# An antibody Fv against a Bacillales IDEAL domain-containing protein

The binder covers a largely helical stretch near the C-terminus of an IDEAL domain-containing protein from Bacillales. On this surface, a tryptophan, leucines and a methionine lie among glutamines and charged side chains.

Target sequence: MRKEKRGDRVVTMEDVIRAYKCRDPEERIPVLRLELDYELALLYEAMRSQNYIQKQKCLQRLWELRRELLMLEEL

Starting Fv: VH: QVQLQQWGAGLLKPSETLSLTCAVYGGSISGHYWSWIRQPPGKGLEWIGEINYSGLKLYNPSLKSRVTMSVDTSKNQFSLKVSSVTAADTAVYFCARLTGSDDARGVWGKGTTVTVSS VL: QSVLTQPPSASGTPGQRVSISCSGSSSNSDIDFVWWYQQLPGTAPKLLIFLDDFRPSGVPDRFSGSKSGTSASLAISGLRSEDEADYYCAAFDDSKASWVFGTGTKVTVL

Backbone model:
Amino acid sequence: MRKEKRGDRVVTMEDVIRAYKCRDPEERIPVLRLELDYELALLYEAMRSQNYIQKQKCLQRLWELRRELLMLEEL
Amino acid sequence: QVQLQQWGAGLLKPSETLSLTCAVYGGSISGHYWSWIRQPPGKGLEWIGEINYSGLKLYNPSLKSRVTMSVDTSKNQFSLKVSSVTAADTAVYFCARLTGSDDARGVWGKGTTVTVSS
Amino acid sequence: QSVLTQPPSASGTPGQRVSISCSGSSSNSDIDFVWWYQQLPGTAPKLLIFLDDFRPSGVPDRFSGSKSGTSASLAISGLRSEDEADYYCAAFDDSKASWVFGTGTKVTVL
Repeated sequence: MRKEKRGDRVVTMEDVIRAYKCRDPEERIPVLRLELDYELALLYEAMRSQNYIQKQKCLQRLWELRRELLMLEEL
Repeated sequence: QVQLQQWGAGLLKPSETLSLTCAVYGGSISGHYWSWIRQPPGKGLEWIGEINYSGLKLYNPSLKSRVTMSVDTSKNQFSLKVSSVTAADTAVYFCARLTGSDDARGVWGKGTTVTVSS
Repeated sequence: QSVLTQPPSASGTPGQRVSISCSGSSSNSDIDFVWWYQQLPGTAPKLLIFLDDFRPSGVPDRFSGSKSGTSASLAISGLRSEDEADYYCAAFDDSKASWVFGTGTKVTVL
């Protein structure tokens, strides 16, 4: 499932990429929080299913998203 | 496999500006954070800072006032400048990707020995 | 000043197990995810372990990482002479928005 409905509209991967490249904190931070929620759900399922490879990927993405949020909040 | 090649002047006088460049081969600079780390002779590793493809930066607070980093995505390169160098800046300087988003591999340049004359 | 403390040295004979600890300087929080790097003499560091206990492709399985509470550990089982190197842990310190490297451990194979 690549697309999730959040609030009033569907957030697509293209929306995520645009916001990431834009580097506008007001636009990027809400999308980042949706990405964090999505990855946390994937991590939970990977842990339940003992999927080591997926767990590794989710943790790496969560780490990178958290770092980006920190960098944007420092602006 | 991603590889890093780094270059820059290795012998400086006090008060000069250190300038180093790192090129990324076998992969794109986009989507990753790129770090500079230094190691004084016989000492441990000290992180200097990092930059991502869009120009977002983090700096070691103890060095922040003297450090500038930049990225050139068209050349697939990132750079470090350290102003007002002293003998305390003598070290081997590494560029690196400490973490990654693909196979989670780190990759390091071979290092550039920088000596600041006293 | 945030410091990751490691023992300055560790040693073992070939075939033995050597463990290296990595701990924060204060008890104000648990250690975040830890990376481990090996630095052979005269070379750049190499990633051994990321995110506490994941091993990159190409790193032998005799290297393993673990974390318990406020301390992380790197273990080298089946110690070999080529493992003689300096080993560093690293973590990202959120309060300083900075990577912090450990003080380093020189492993000697006797």

All structures and outcomes here come from computational prediction, and none is measured at the bench. Numbering is sequential along each chain. Binder residues are marked heavy or light, and the template is the best design so far.

At the start, light Trp35, Leu51, Phe92 and Trp99 surround target Trp63. Heavy Glu50 forms a salt bridge with target Arg67, and light Asp94 forms another with target Arg66.

## Round 1: Heavy Gly100

The substitution is heavy Gly100 to Arg, in CDR-H3, where the glycine backbone hydrogen-bonds to target Gln60. In silico, the variant is about level with the template, which stays. The arginine cannot be placed reliably, so contacts do not explain the tie.

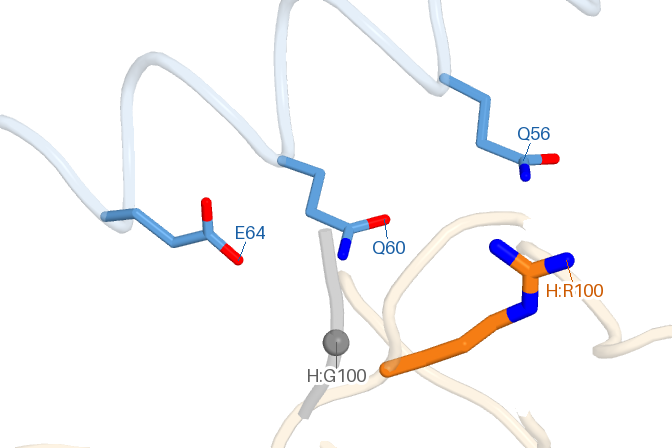
Heavy Gly100 to Arg, with the old residue in gray, the new one in orange and target Gln56, Gln60 and Glu64 in blue. Each close-up shows one of several predicted models, with close polar atoms joined by dashes; the discussion ignores those that don't recur across predictions.

## Round 2: Light Asp94

Light Asp94 to Ile replaces the CDR-L3 partner of target Arg66. The variant outperforms the template in silico and takes its place.

The isoleucine rests against target Arg67. Elsewhere, light Phe33 reaches target Trp63, the light Arg55 backbone hydrogen-bonds to target Gln56, heavy Tyr33 moves from target Met71 to Glu64, and light Phe92 leaves target Leu70. The gain may owe as much to this rearrangement as to the isoleucine's own contact.

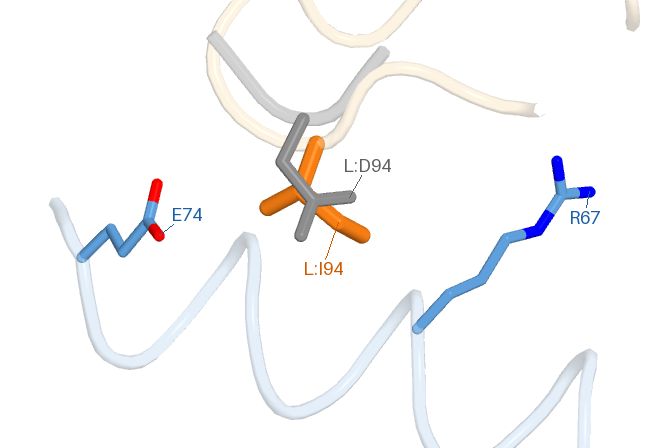
Light Asp94 to Ile near target Arg67 and Glu74, with the old binder laid onto the new pose.

## Round 3: Heavy Glu50, Tyr53 and Gly100, light Leu51

This round combines heavy Glu50 to Asp, Tyr53 to Trp and Gly100 to Ser with light Leu51 to Ser. In the template, the glutamate pairs with target Arg67, the tyrosine meets target Tyr20, the glycine grazes target Gln60 and Glu64, and the leucine covers target Leu59 and Trp63.

The combination underperforms heavily in silico and is dropped. Its pose is uncertain. A shorter acid may fail to reach the arginine, and serine offers little to a hydrophobic patch, but no substitution is isolated.

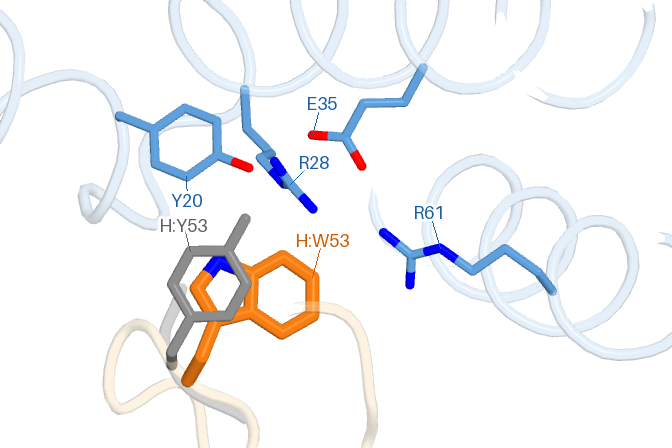
Heavy Tyr53 to Trp, laid onto the earlier pose, with target Tyr20, Arg28, Glu35 and Arg61.

## Round 4: Heavy Gly55, light Ile94

Heavy Gly55 to Trp, in CDR-H2, comes with the reversion light Ile94 to Asp. The glycine only brushes target Arg23, while the isoleucine lies against target Arg67. Together they outperform the template in silico, and both are kept.

The pose shifts. The tryptophan contacts target Cys22, Arg23, Pro25 and Leu72 and hydrogen-bonds to target Glu68, while the aspartate just skims target Leu70 and Met71. Heavy Thr99 gains a hydrogen bond to target Gln60. This design differs from the start only by heavy Trp55, whose large ring probably helps by widening the covered surface.

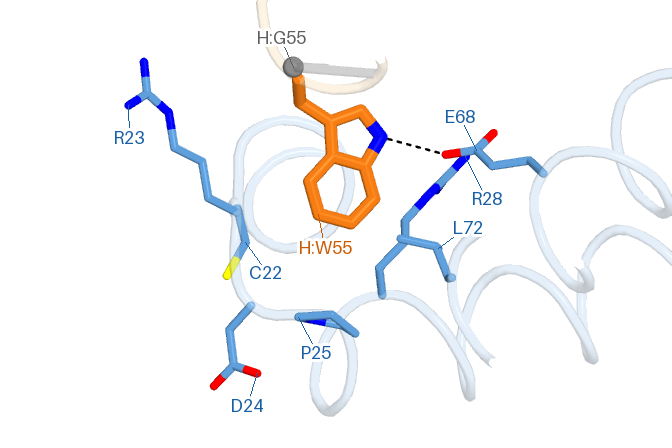
Heavy Gly55 to Trp among target Cys22, Arg23, Pro25, Glu68 and Leu72, with the old binder laid onto the new pose.

## Round 5: Light Phe54 and Trp99

The substitutions are light Phe54 to Asp and Trp99 to Met. The CDR-L2 phenylalanine spans target Tyr52, Lys55, Gln56 and Leu59, and the CDR-L3 tryptophan meets target Trp63.

In silico the pair underperforms by a wide margin, and the template stands. No dependable pose emerges. Losing aromatic surface is a plausible cause, though either substitution could be responsible.

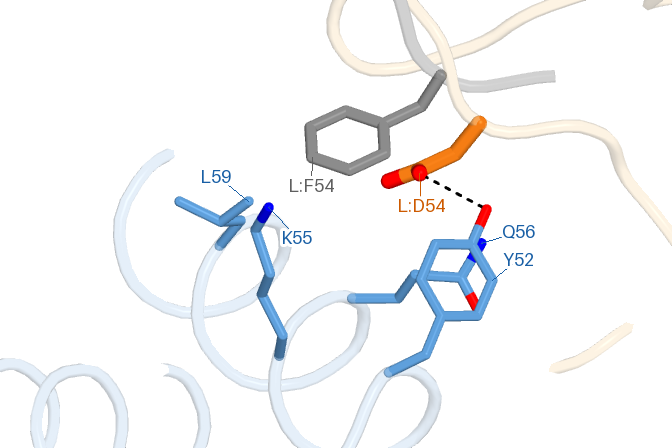
Light Phe54 to Asp beside target Tyr52, Lys55, Gln56 and Leu59.

## Round 6: Light Phe50

Light Phe50 to Ile alters a framework residue that leans on target Gln56. This single substitution greatly underperforms in silico and is discarded.

The new contacts are uncertain, but a branched aliphatic chain may be a poor replacement for a flat ring against the glutamine. Even outside the CDRs, one residue can matter greatly to predicted binding.

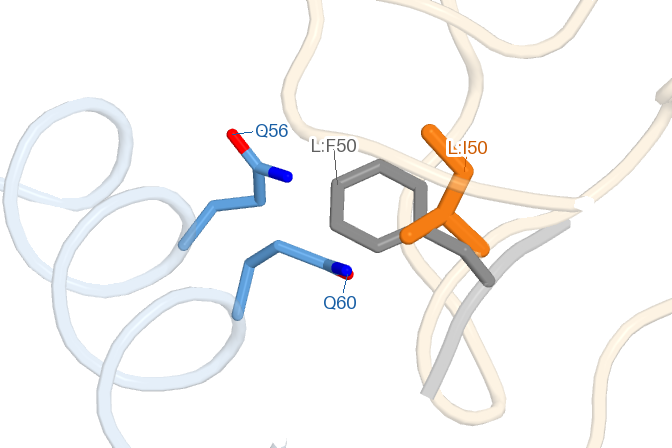
Light Phe50 to Ile with target Gln56 and Gln60.

## Round 7: Heavy Ser54 and Gly106, light Phe92 and Lys96

Heavy Ser54 to Tyr and Gly106 to Ala join light Phe92 to Trp and Lys96 to Leu. The serine grazes target Arg23, and the phenylalanine contacts target Trp63 and Arg67. The other two have no steady contact with the target.

Outperforming in silico, this variant becomes the template. In a shifted pose, the tyrosine hydrogen-bonds to target Glu68, and the tryptophan spans target Trp63, Arg67 and Met71. Heavy Asp103 gains a salt bridge to target Lys57, while the alanine and leucine remain unengaged. The larger aromatics are plausible contributors, but this round cannot divide the credit.

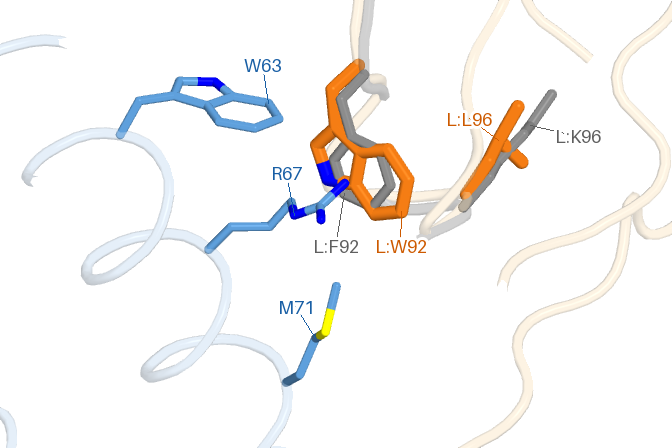
Light Phe92 to Trp and Lys96 to Leu, with target Trp63, Arg67 and Met71.

## Round 8: Heavy Tyr54, Trp55 and Ala106, light Trp92

Heavy Tyr54 to Thr, Trp55 to Gly and Ala106 to Gly accompany light Trp92 to Phe. Beforehand, the tyrosine bonds to target Glu68 and light Trp92 covers target Trp63, Arg67 and Met71. Heavy Trp55 and Ala106 lack steady target contacts in this template.

The set falls far behind, underperforming in silico, and is not kept. The pose moves, leaving the threonine just brushing target Arg23 and the phenylalanine touching target Leu70 in place of Met71. Light Asp32 gains a salt bridge to target Arg66, but CDR-H3 loses contacts with target Lys57 and Gln60. The smaller side chains may collectively fail to support the earlier pose.

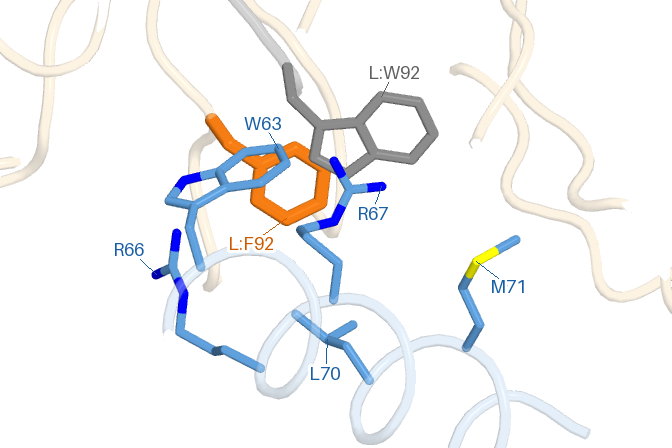
Light Trp92 to Phe with target Trp63, Arg66, Arg67, Leu70 and Met71.

## Round 9: Heavy Tyr33

Heavy Tyr33 to Phe removes the hydroxyl from a CDR-H1 ring lying against target Arg67. The result underperforms sharply in silico, so tyrosine stays.

The phenylalanine makes only glancing contact with target Arg67 and Glu68, and the bridge from heavy Asp103 to target Lys57 disappears. The hydroxyl may help seat the ring among these charged residues.

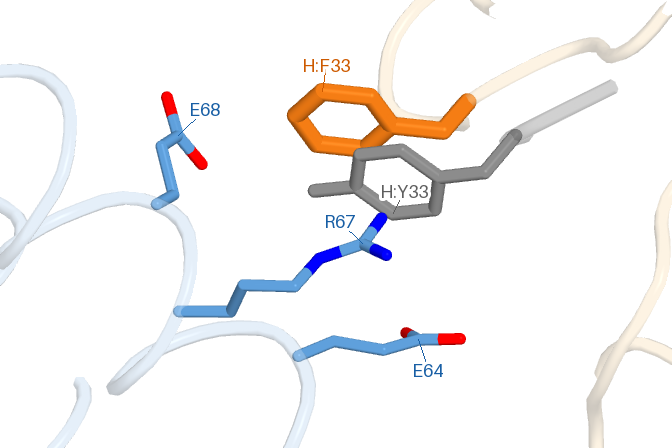
Heavy Tyr33 to Phe near target Glu64, Arg67 and Glu68.

## Round 10: Heavy Ser30, Tyr33 and Glu50, light Phe54

Here heavy Ser30 to Trp, Tyr33 to Asn and Glu50 to Arg come with light Phe54 to Tyr. The serine has no steady target partner, the heavy tyrosine and glutamate both engage target Arg67, and the phenylalanine covers target Tyr52, Lys55, Gln56 and Leu59.

The template stays, as the variant greatly underperforms it in silico. Without a trustworthy pose, one suspect among several is repulsion between the new arginine and target Arg67.

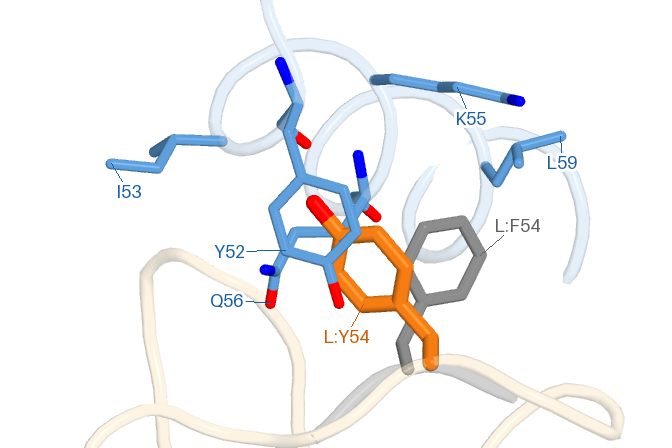
Light Phe54 to Tyr, laid onto the earlier pose, with target Tyr52, Lys55, Gln56 and Leu59.

## Round 11: Heavy Trp55, light Leu51

Heavy Trp55 to Leu is paired with light Leu51 to Ile. The tryptophan has no steady target contact, whereas light Leu51 touches target Leu59, Gln60 and Trp63. The pair underperforms in silico and is set aside.

In the shifted pose, heavy Leu55 is also unengaged, and the isoleucine keeps target Leu59 and Gln60 but loses Trp63. Branching nearer the backbone may cost that contact, though the heavy substitution could also contribute.

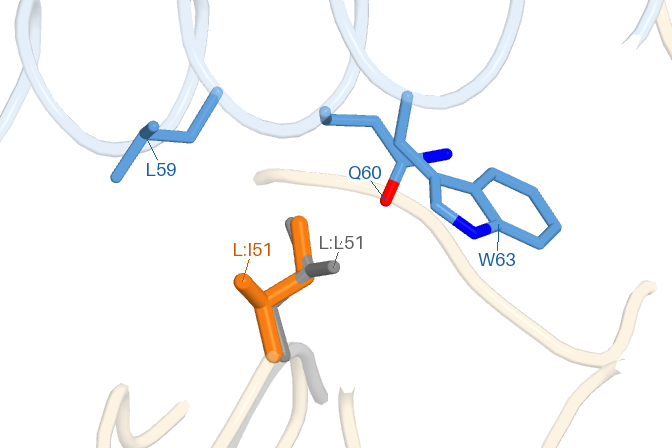
Light Leu51 to Ile with target Leu59, Gln60 and Trp63.

## Round 12: Heavy Tyr54 and Trp55

Heavy Tyr54 to Phe and Trp55 to Glu change neighbors in CDR-H2. Only the tyrosine has a steady target contact, its hydrogen bond to Glu68. The variant roughly matches the template in silico and is not adopted.

The phenylalanine settles against target Cys22, Arg23 and Arg28, and the new glutamate finds no lasting partner. New packing may offset the lost hydrogen bond.

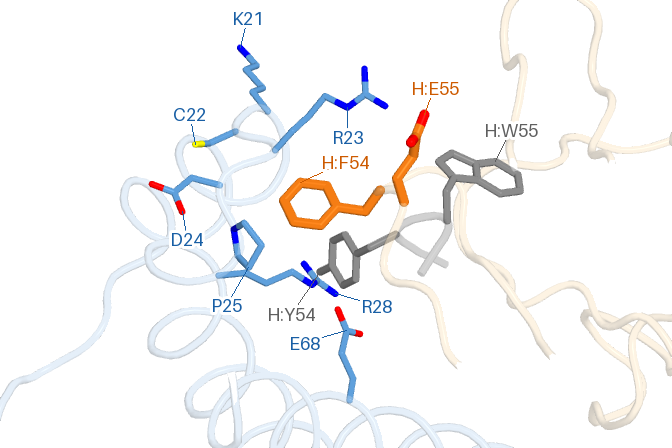
Heavy Tyr54 to Phe and Trp55 to Glu near target Cys22, Arg23, Arg28 and Glu68.

## Round 13: Heavy Leu58

Heavy Leu58 to Ser shortens a CDR-H2 side chain resting on target Met71. In silico it outperforms the template and is carried forward.

The serine scarcely reaches the methionine, but heavy Trp55 now lies against target Arg28. Less bulk may let the loop settle more favorably.

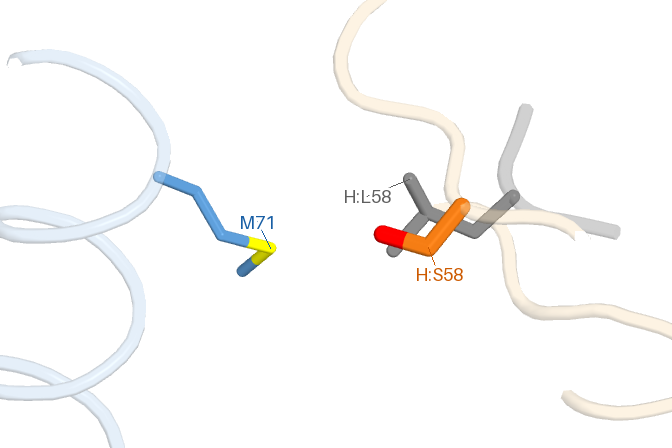
Heavy Leu58 to Ser beside target Met71.

## Round 14: Light Trp92

Light Trp92 to Phe, now alone, changes the ring spanning target Trp63, Arg67 and Met71. It underperforms by a large margin in silico, and tryptophan is retained.

The phenylalanine keeps the first two contacts but misses the methionine, and heavy Trp55 loses target Arg28. The larger ring's reach appears important in this template.

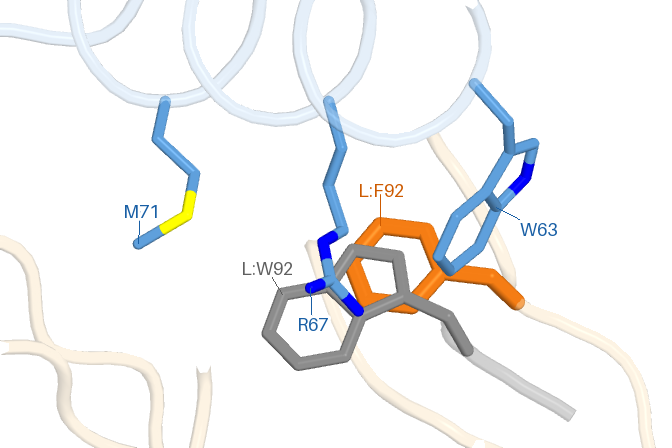
Light Trp92 to Phe with target Trp63, Arg67 and Met71.

## Round 15: Light Leu51 and Trp99

Light Leu51 to Arg and Trp99 to Val replace two neighbors of target Trp63. The leucine also touches target Leu59 and Gln60. This variant underperforms severely in silico, leaving the template unchanged.

Neither new side chain can be placed with confidence. Added charge, lost aromatic surface or both may disrupt the enclosure of target Trp63.

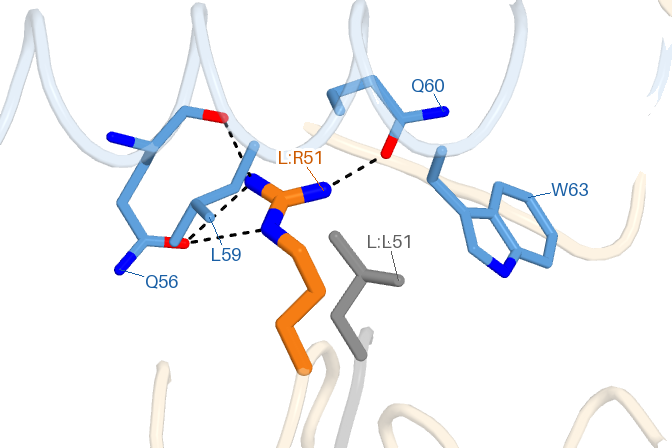
Light Leu51 to Arg with target Gln56, Leu59, Gln60 and Trp63.

## The resulting design

The best design is the template from round 13. It carries heavy Ser54 to Tyr, Gly55 to Trp, Leu58 to Ser and Gly106 to Ala, plus light Phe92 to Trp and Lys96 to Leu. It far outperforms the start in silico, and its interface is predicted with moderate confidence.

Final Fv: VH: QVQLQQWGAGLLKPSETLSLTCAVYGGSISGHYWSWIRQPPGKGLEWIGEINYYWLKSYNPSLKSRVTMSVDTSKNQFSLKVSSVTAADTAVYFCARLTGSDDARAVWGKGTTVTVSS VL: QSVLTQPPSASGTPGQRVSISCSGSSSNSDIDFVWWYQQLPGTAPKLLIFLDDFRPSGVPDRFSGSKSGTSASLAISGLRSEDEADYYCAAWDDSLASWVFGTGTKVTVL

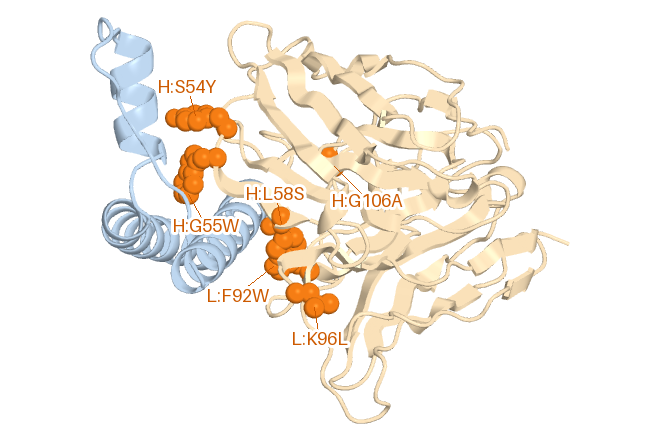
The whole final complex, with the target pale blue, the binder pale orange and side chains that differ from the start as orange spheres.

## What this target wants from a binder

The predictions favor a hydrophobic, mostly aromatic enclosure of target Trp63, built from light Phe33, Trp35, Leu51, Trp92 and Trp99. Light Phe50 and Phe54 extend the cover to target Gln56. Target Arg67 is met by an acid, heavy Glu50, and a hydroxyl-bearing ring, heavy Tyr33. The evidence is clearest for light Phe50, light Trp92 and heavy Tyr33, where even modest single substitutions cause large predicted losses.

In CDR-H2, the predictions favor tryptophan over glycine at heavy 55 and serine over leucine at heavy 58. Heavy 54 and 55 allow some latitude, since phenylalanine with glutamate ties an earlier template.

They disfavor variants that shrink or charge the light chain's hydrophobic contacts, or that shorten or reverse the charge of heavy Glu50. Apart from light Phe50 and Trp92, those warnings rest on combined substitutions.